Mutations in an antibody Fv modelled against a mycobacterial anti-sigma factor antagonist

The target was an anti-sigma factor antagonist from Mycobacteriaceae.

Target sequence: MNLILDLDATARSATLRIDGDLDFATTRELTATVTELLRDQPALRHLHLDFADLTFCDSVGLSGLLLVRRRTARVGIQLHLANRPGHLERILDVTGILEHLTSRPEVTTRRGPGQADEGTG

Starting Fv, numbered sequentially along each chain: VH: EVQLQQSGPELVRPGASMKISCKASGYTFTRHDMNWVKQSHGKNLEWIGLILPVVGIASYNQKFKGKATLTVDKSSSTAYMELLSLTSEDSAVYYCARDPLTFNKEDSGGYWGQGTTLTVSS VL: QAVVTQESALTTSPGETVTLTCRSSTGAVTTSNEANWVQEKPDHLFTGLIGGTSNRTPGVPARFSGSLIGDKAALTITGAQTEDEAIYFCALSHGSKTVFGGGTKLTVL

Structure prediction before any mutation:
Amino acid sequence: MNLILDLDATARSATLRIDGDLDFATTRELTATVTELLRDQPALRHLHLDFADLTFCDSVGLSGLLLVRRRTARVGIQLHLANRPGHLERILDVTGILEHLTSRPEVTTRRGPGQADEGTG
Amino acid sequence: EVQLQQSGPELVRPGASMKISCKASGYTFTRHDMNWVKQSHGKNLEWIGLILPVVGIASYNQKFKGKATLTVDKSSSTAYMELLSLTSEDSAVYYCARDPLTFNKEDSGGYWGQGTTLTVSS
Amino acid sequence: QAVVTQESALTTSPGETVTLTCRSSTGAVTTSNEANWVQEKPDHLFTGLIGGTSNRTPGVPARFSGSLIGDKAALTITGAQTEDEAIYFCALSHGSKTVFGGGTKLTVL
């Protein structure tokens, strides 16, 4: 798996292009790269994951996306899932997680991140 | 060579349940999804549902919710459909069909099983 | 719920070009509907011809092609052959759910 980062400081956005499989062997590289990006770019407001060259995604890969969502939401960064292949679109639809992954982050008071959570299902 | 081998024909009594198997070979089972299709007398095809082996989750036609249950066994590369509370209206030929949607276009293609005839006795 | 509509029957001759169409009640057919064309021959012999609107299954003859024409999905047989006499089903996806059309009986005289 190759990760290609593009920063746009004026837009306060980053695009991370995912080339290859997102699975048990590669998910840690994605989540580590995002963690470093968030540490190194404190002004960031938008993170785009670009899936145009995604070749496979399994359940470990989905868990990695959920972890990325949790990490970006904690610091108020909007996550975007761009150029989703048809098979990824189907996986996100049947699991019911697309709306959660792309929901607006909210500044946490006491209530925690659950206000962005649309419930089970 | 992609092959889908279904279990043989069944004759069952009304009210029974039955399970059809679909053994897949010639491809990586978790990289492709499996449809189930009903063909009643005449020419009509009805989509029953789709199961995604990568996550073990199914999507159903509303008409078949409560009638059909789709599962997979990844270790044997086998998809299953269980039909509940059988009536004469369930008498049909049932197919598994690999969905042509995939990440890898070189590995695309919708392949069909040979069909399983179900007869529910009156 | 979506309804998918096909011609009930078409007649062609060997060597002719024939086009079968597939319409959705929900609106124009696009690539997101992932049009899927399947051939049924006698004794319940099903062959997947086309998926994802235009992607031919390996081993399917090149005379079969899929496209979008206007608001419909289309299966074109360029230079029809007598063995192409069959029933042709289209299927359209709406999200993770699929709907079959009623099928087109193609007669090749």

All structures and outcomes here are model predictions, and experiments might show different effects on binding.

(1) The first design carried VH L101S in CDR-H3, where leucine had packed against target Gly86, His87 and Arg90. It came out behind the starting Fv, which remained the incumbent. Serine only grazed Arg90, and was probably too small to cover this patch.

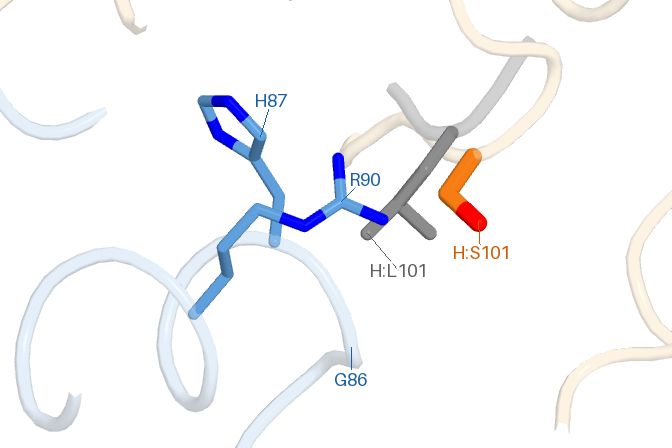
VH L101S beside target Gly86, His87 and Arg90, with the old side chain gray, the new one orange and target residues blue. Throughout, dashed lines are the polar contacts of just the one model drawn; the discussion ignores those that don't recur across predictions.

(2) VH V55H replaced a CDR-H2 valine that rested on target Thr95. The prediction put this design far behind the incumbent. No reliable binding arrangement emerged, so any explanation is tentative, but the larger, more polar ring may not have fitted.

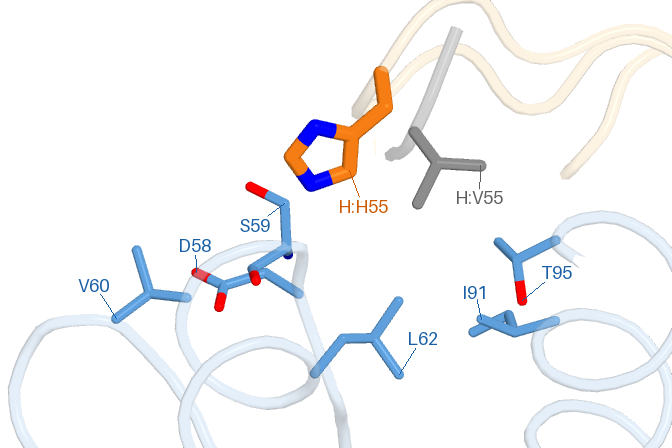
VH V55H, overlaid on the earlier design's pose, near target Asp58, Ile91 and Thr95.

(3) VH T30S shortened a CDR-H1 threonine that only brushed target Phe56. The design came out ahead and became the incumbent. Serine touched Phe56 just as lightly, leaving the gain unexplained by contacts.

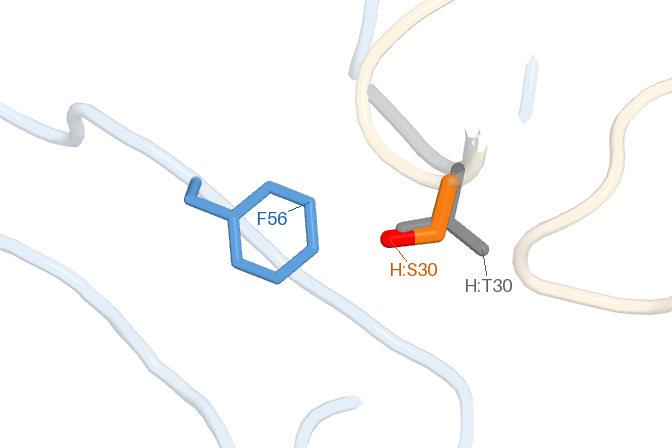
VH T30S beside target Phe56.

(4) The neighbouring mutation, VH R31S, removed an arginine that formed a salt bridge with target Asp21 and lay against Phe56. This design fell far behind in the prediction. The Fv could not be placed with confidence, suggesting that arginine's charge and reach had helped anchor it.

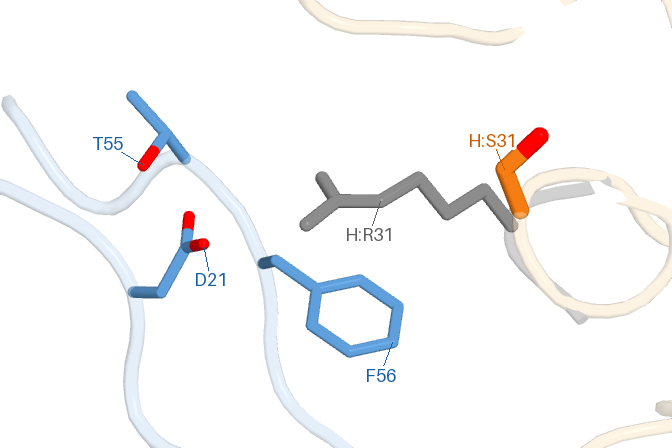
VH R31S, overlaid on the earlier design's pose, near target Asp21, Thr55 and Phe56.

(5) In CDR-L3, VL G95R added a side chain where glycine had scarcely met target Asp93. The design came out ahead, and the mutation was carried forward. Arginine packed against Asp93, although VL Ser96 lost its backbone hydrogen bond to that residue. Added surface and positive charge near an acidic group plausibly outweighed the loss.

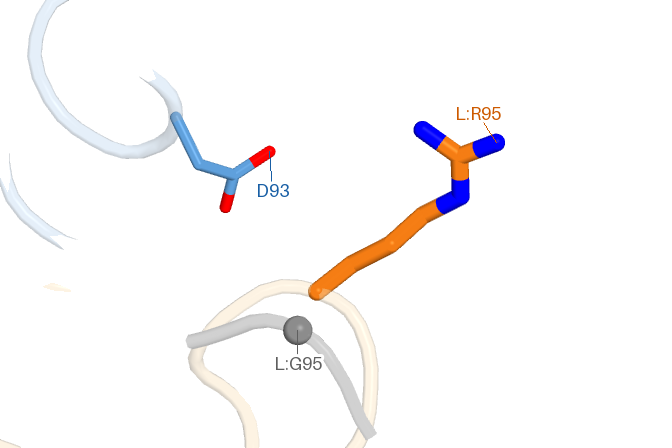
VL G95R beside target Asp93.

(6) This design combined VH F103E, VL T57N and VL S96T. In CDR-H3, Phe103 had covered target Leu54, Thr55, Phe56, Pro85, His87, Leu88 and Ile91. VL Thr57 had no lasting target contact, and VL Ser96 hydrogen-bonded to Asp93. The prediction was about level, and the incumbent stayed. Glutamate retained only Thr55 and Pro85, while VH Asp33 and Leu101 lost contact with His87. VL Asn57 remained away from the target. VL Thr96 kept the hydrogen bond and added packing on Arg90 and Val94, perhaps offsetting the losses.

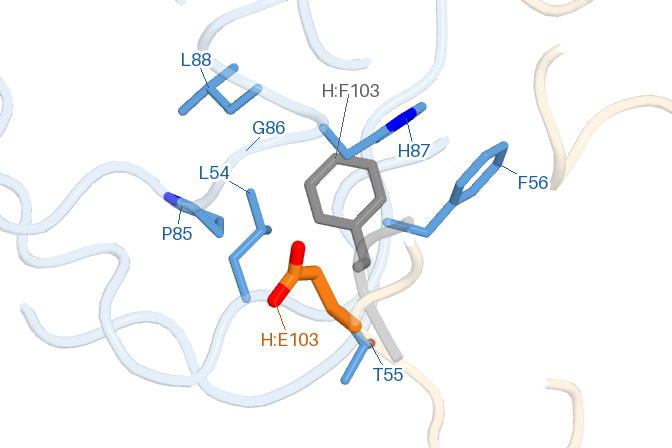
VH F103E near target Thr55, Phe56, Pro85 and His87.

(7) VH L101Y put an aromatic ring in place of the leucine lying against target Gly86, His87 and Arg90. It finished behind the incumbent. Tyrosine packed on Gly86 and His87 and hydrogen-bonded to the Gly86 backbone, but lost Arg90. The new bond apparently did not make up for that packing.

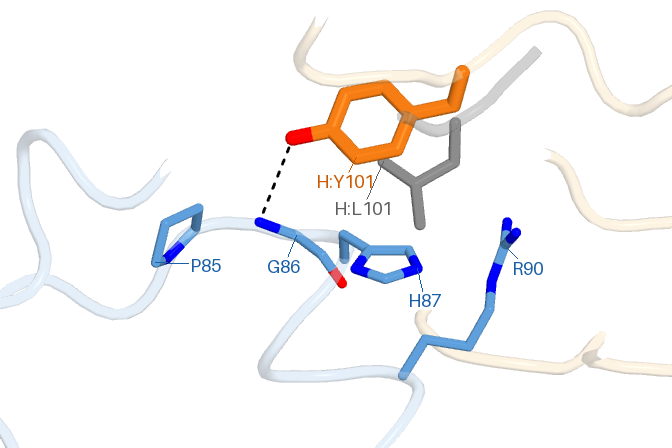
VH L101Y near target Gly86, His87 and Arg90.

(8) VH S30M, L50I and F103Y were made together. Ser30 had grazed target Phe56, Leu50 in CDR-H2 had packed on Arg90, and Phe103 had spanned the patch around Phe56 and His87. The combination came out ahead in the prediction and became the incumbent. Met30 and Ile50 made the same contacts as their predecessors. Tyr103 gave up Leu88 and Ile91 but kept Leu54, Thr55, Phe56, Pro85 and His87, and gained a hydrogen bond to His87. That bond may have helped, though no single mutation could be credited.

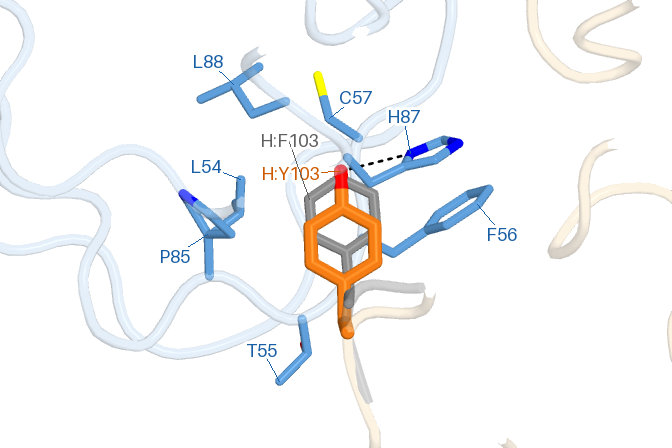
VH F103Y near target Leu54, Thr55, Phe56, Pro85 and His87.

(9) VH D99E lengthened the CDR-H3 aspartate that formed a salt bridge with target Arg90. The design came out behind. Glutamate kept the bridge and packed on Arg90, VL Glu34 gained its own bridge to Arg90, and VL Ser96 engaged Asp93 more closely. However, VH Ile50 lost Arg90, and VH Leu101 lost Gly86 and His87. The extra length probably disturbed the surrounding packing.

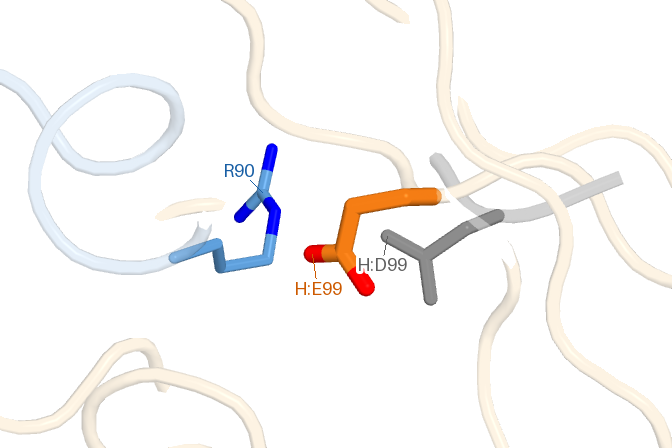
VH D99E beside target Arg90.

(10) VH D33S, I57G and Y103E came next. Asp33 in CDR-H1 had packed against and hydrogen-bonded to target His87, and formed a salt bridge with Arg90. Ile57 in CDR-H2 had covered Val94 and Thr95, and Tyr103 the patch around Phe56 and His87. The prediction placed this design behind the incumbent. Ser33 merely brushed His87, as Gly57 did Val94. Glu103 kept much of the packing and hydrogen-bonded to the Leu88 backbone, but lost Phe56. New packing by VH Val55, VH Asp99 and VL Ser96 apparently fell short of replacing the lost salt bridge and hydrophobic cover.

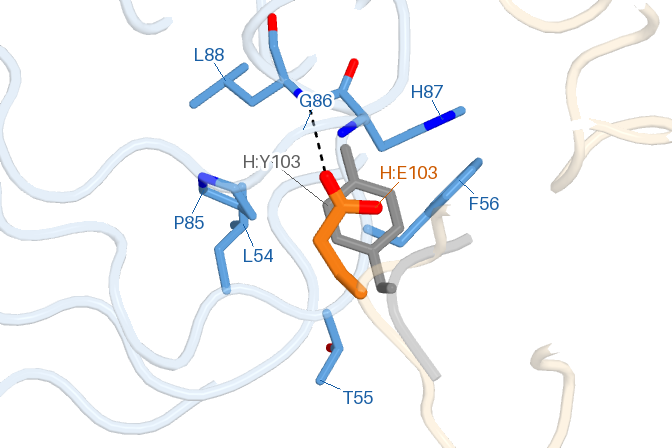
VH Y103E near target Leu54, Thr55, Pro85, His87 and Leu88.

(11) VH L101R introduced a positive charge where leucine had contacted target Gly86, His87 and Arg90. It came out behind. Arginine packed only on Arg90, bringing like charges close, and VL Arg95 lost a backbone hydrogen bond to Arg90 that was present in the incumbent. Repulsion and reduced coverage probably outweighed the contacts gained by VH Arg31, Asp33 and Asp99.

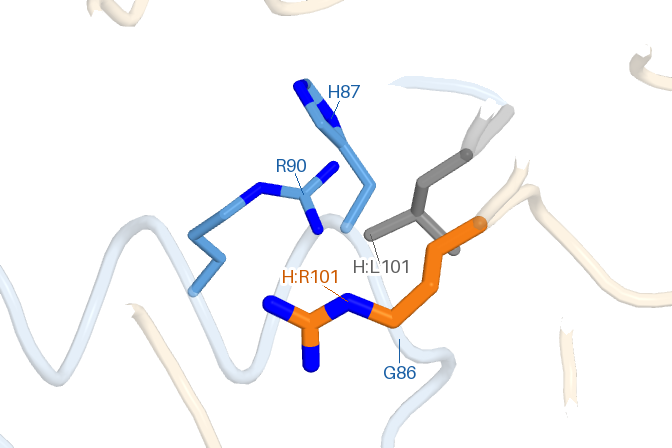
VH L101R near target Gly86, His87 and Arg90.

(12) This design joined VH S59W, VH L101T and VL R95K. Ser59 in CDR-H2 had grazed target Val94, and Leu101 had covered Gly86, His87 and Arg90. In the incumbent, VL Arg95 made a salt bridge with Glu89, besides its bond to Arg90 and packing on Asp93. The design landed far behind in the prediction. Trp59 packed on Val94, while Thr101 kept Gly86 and Arg90, hydrogen-bonding to the latter, but lost His87. Lys95 retained only a slight touch on Asp93. Lysine thus preserved arginine's charge without its contacts, though its share of the decline was not isolated.

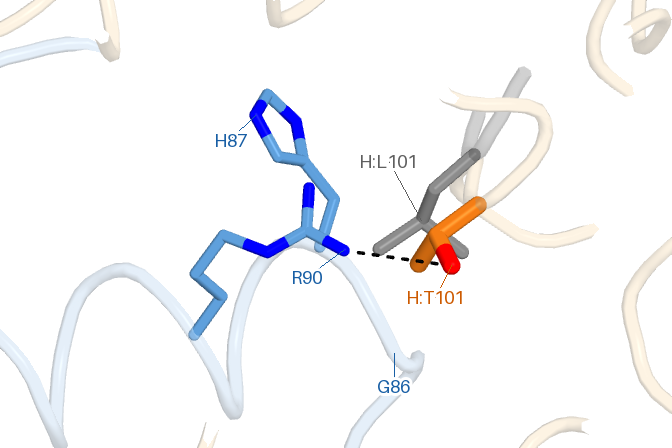
VH L101T near target Gly86, His87 and Arg90.

(13) VH R31Y, VH S59F and VL S96H each introduced a ring. Arg31 had engaged target Asp21 and Phe56, Ser59 had lightly touched Val94, and Ser96 had hydrogen-bonded to Asp93. The result was far behind the incumbent. The model found no dependable arrangement of the complex. Losing the Asp21 salt bridge was a plausible cause, as in design 4, but the other mutations may have contributed.

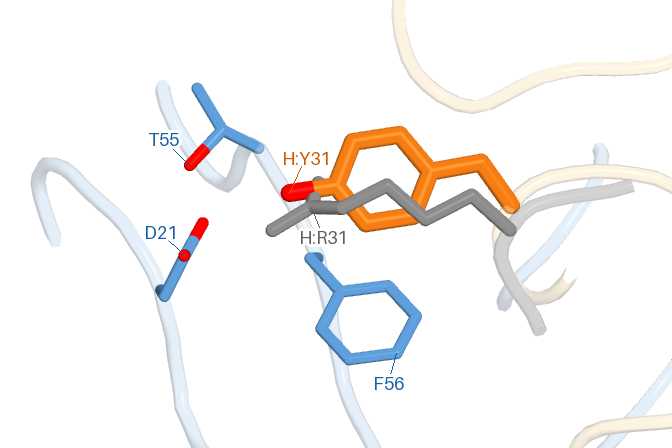
VH R31Y, overlaid on the earlier design's pose, near target Asp21, Thr55 and Phe56.

(14) VH I50L, V54I and L101E were combined. Ile50 had rested on target Arg90, Val54 in CDR-H2 on Phe56, Asp58 and Ile91, and Leu101 on Gly86, His87 and Arg90. This design came out far behind. Leu50 kept its contact, but Ile54 lost Ile91, and VH Tyr103 lost Leu54. Glu101 packed only on Arg90 and formed no salt bridge despite its opposite charge. Diminished packing across several sites was a likely cause.

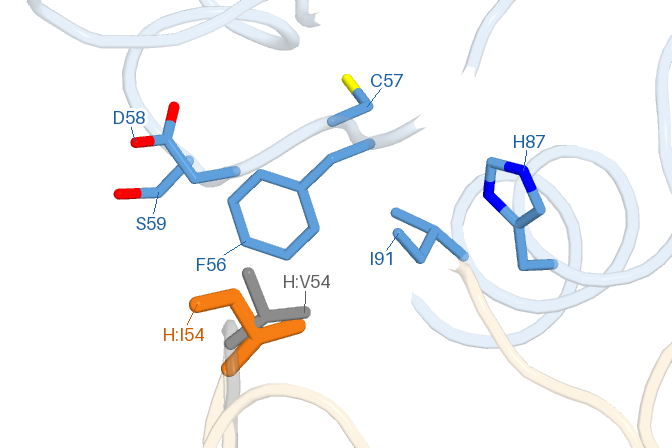
VH V54I near target Phe56, Asp58 and Ile91.

(15) VH L101F exchanged the leucine against target Gly86, His87 and Arg90 for a larger hydrophobic residue. In the prediction, it came out behind the incumbent. Like tyrosine, phenylalanine kept Gly86 and His87 but missed Arg90, suggesting that shape mattered as well as hydrophobicity.

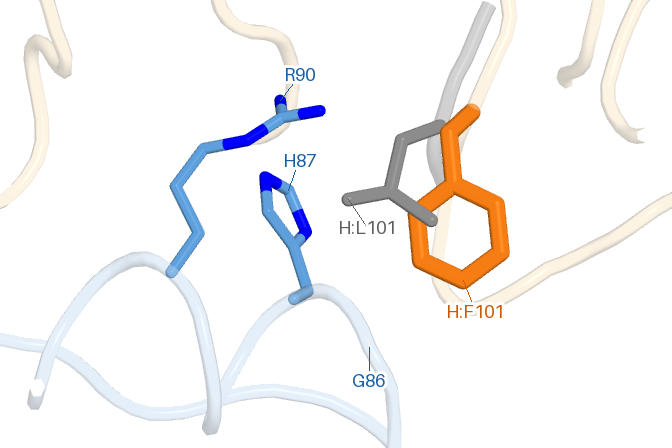
VH L101F near target Gly86, His87 and Arg90.

Design 8 was the best overall, carrying VH T30M (by way of serine), VH L50I, VH F103Y and VL G95R. It came out far ahead of the starting Fv in the prediction, with a confidently modelled interface.

Final Fv: VH: EVQLQQSGPELVRPGASMKISCKASGYTFMRHDMNWVKQSHGKNLEWIGIILPVVGIASYNQKFKGKATLTVDKSSSTAYMELLSLTSEDSAVYYCARDPLTYNKEDSGGYWGQGTTLTVSS VL: QAVVTQESALTTSPGETVTLTCRSSTGAVTTSNEANWVQEKPDHLFTGLIGGTSNRTPGVPARFSGSLIGDKAALTITGAQTEDEAIYFCALSHRSKTVFGGGTKLTVL

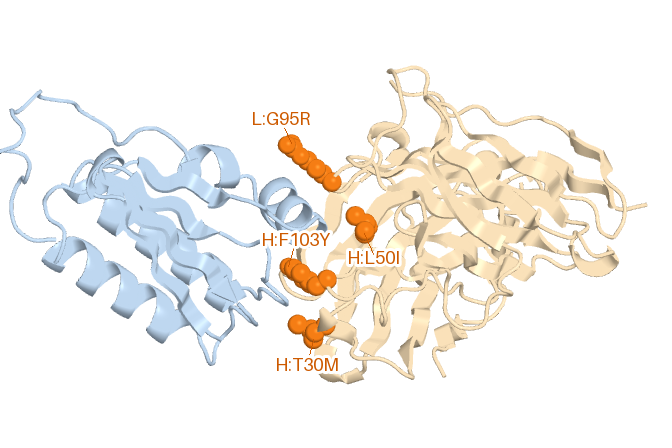
The final complex, with the target pale blue, the binder pale orange and side chains that differ from the start as orange spheres.

The predictions favored charged partners fitted among closely packed hydrophobic side chains. Target Asp21 was served by VH Arg31, and Arg90 by VH Asp33 and Asp99, where the shorter acid was preferred at position 99. Target Glu89 and Asp93 suited arginine at VL 95, alongside a small hydroxyl-bearing residue at VL 96. Leucine at VH 101 was the only residue tried that covered Gly86, His87 and Arg90 together. Aliphatic residues at VH 50, 52, 54 and 57 covered the surface from Phe56 to Arg90, Ile91, Val94 and Thr95. The best design placed tyrosine at VH 103 against Phe56 and His87, although the need for a ring there remained uncertain.

The predictions argued most strongly against removing VH Arg31 or placing histidine at VH 55. They also disfavored small, aromatic or charged replacements for VH Leu101, and new polar contacts gained at the expense of packing around target Gly86, His87 and Arg90.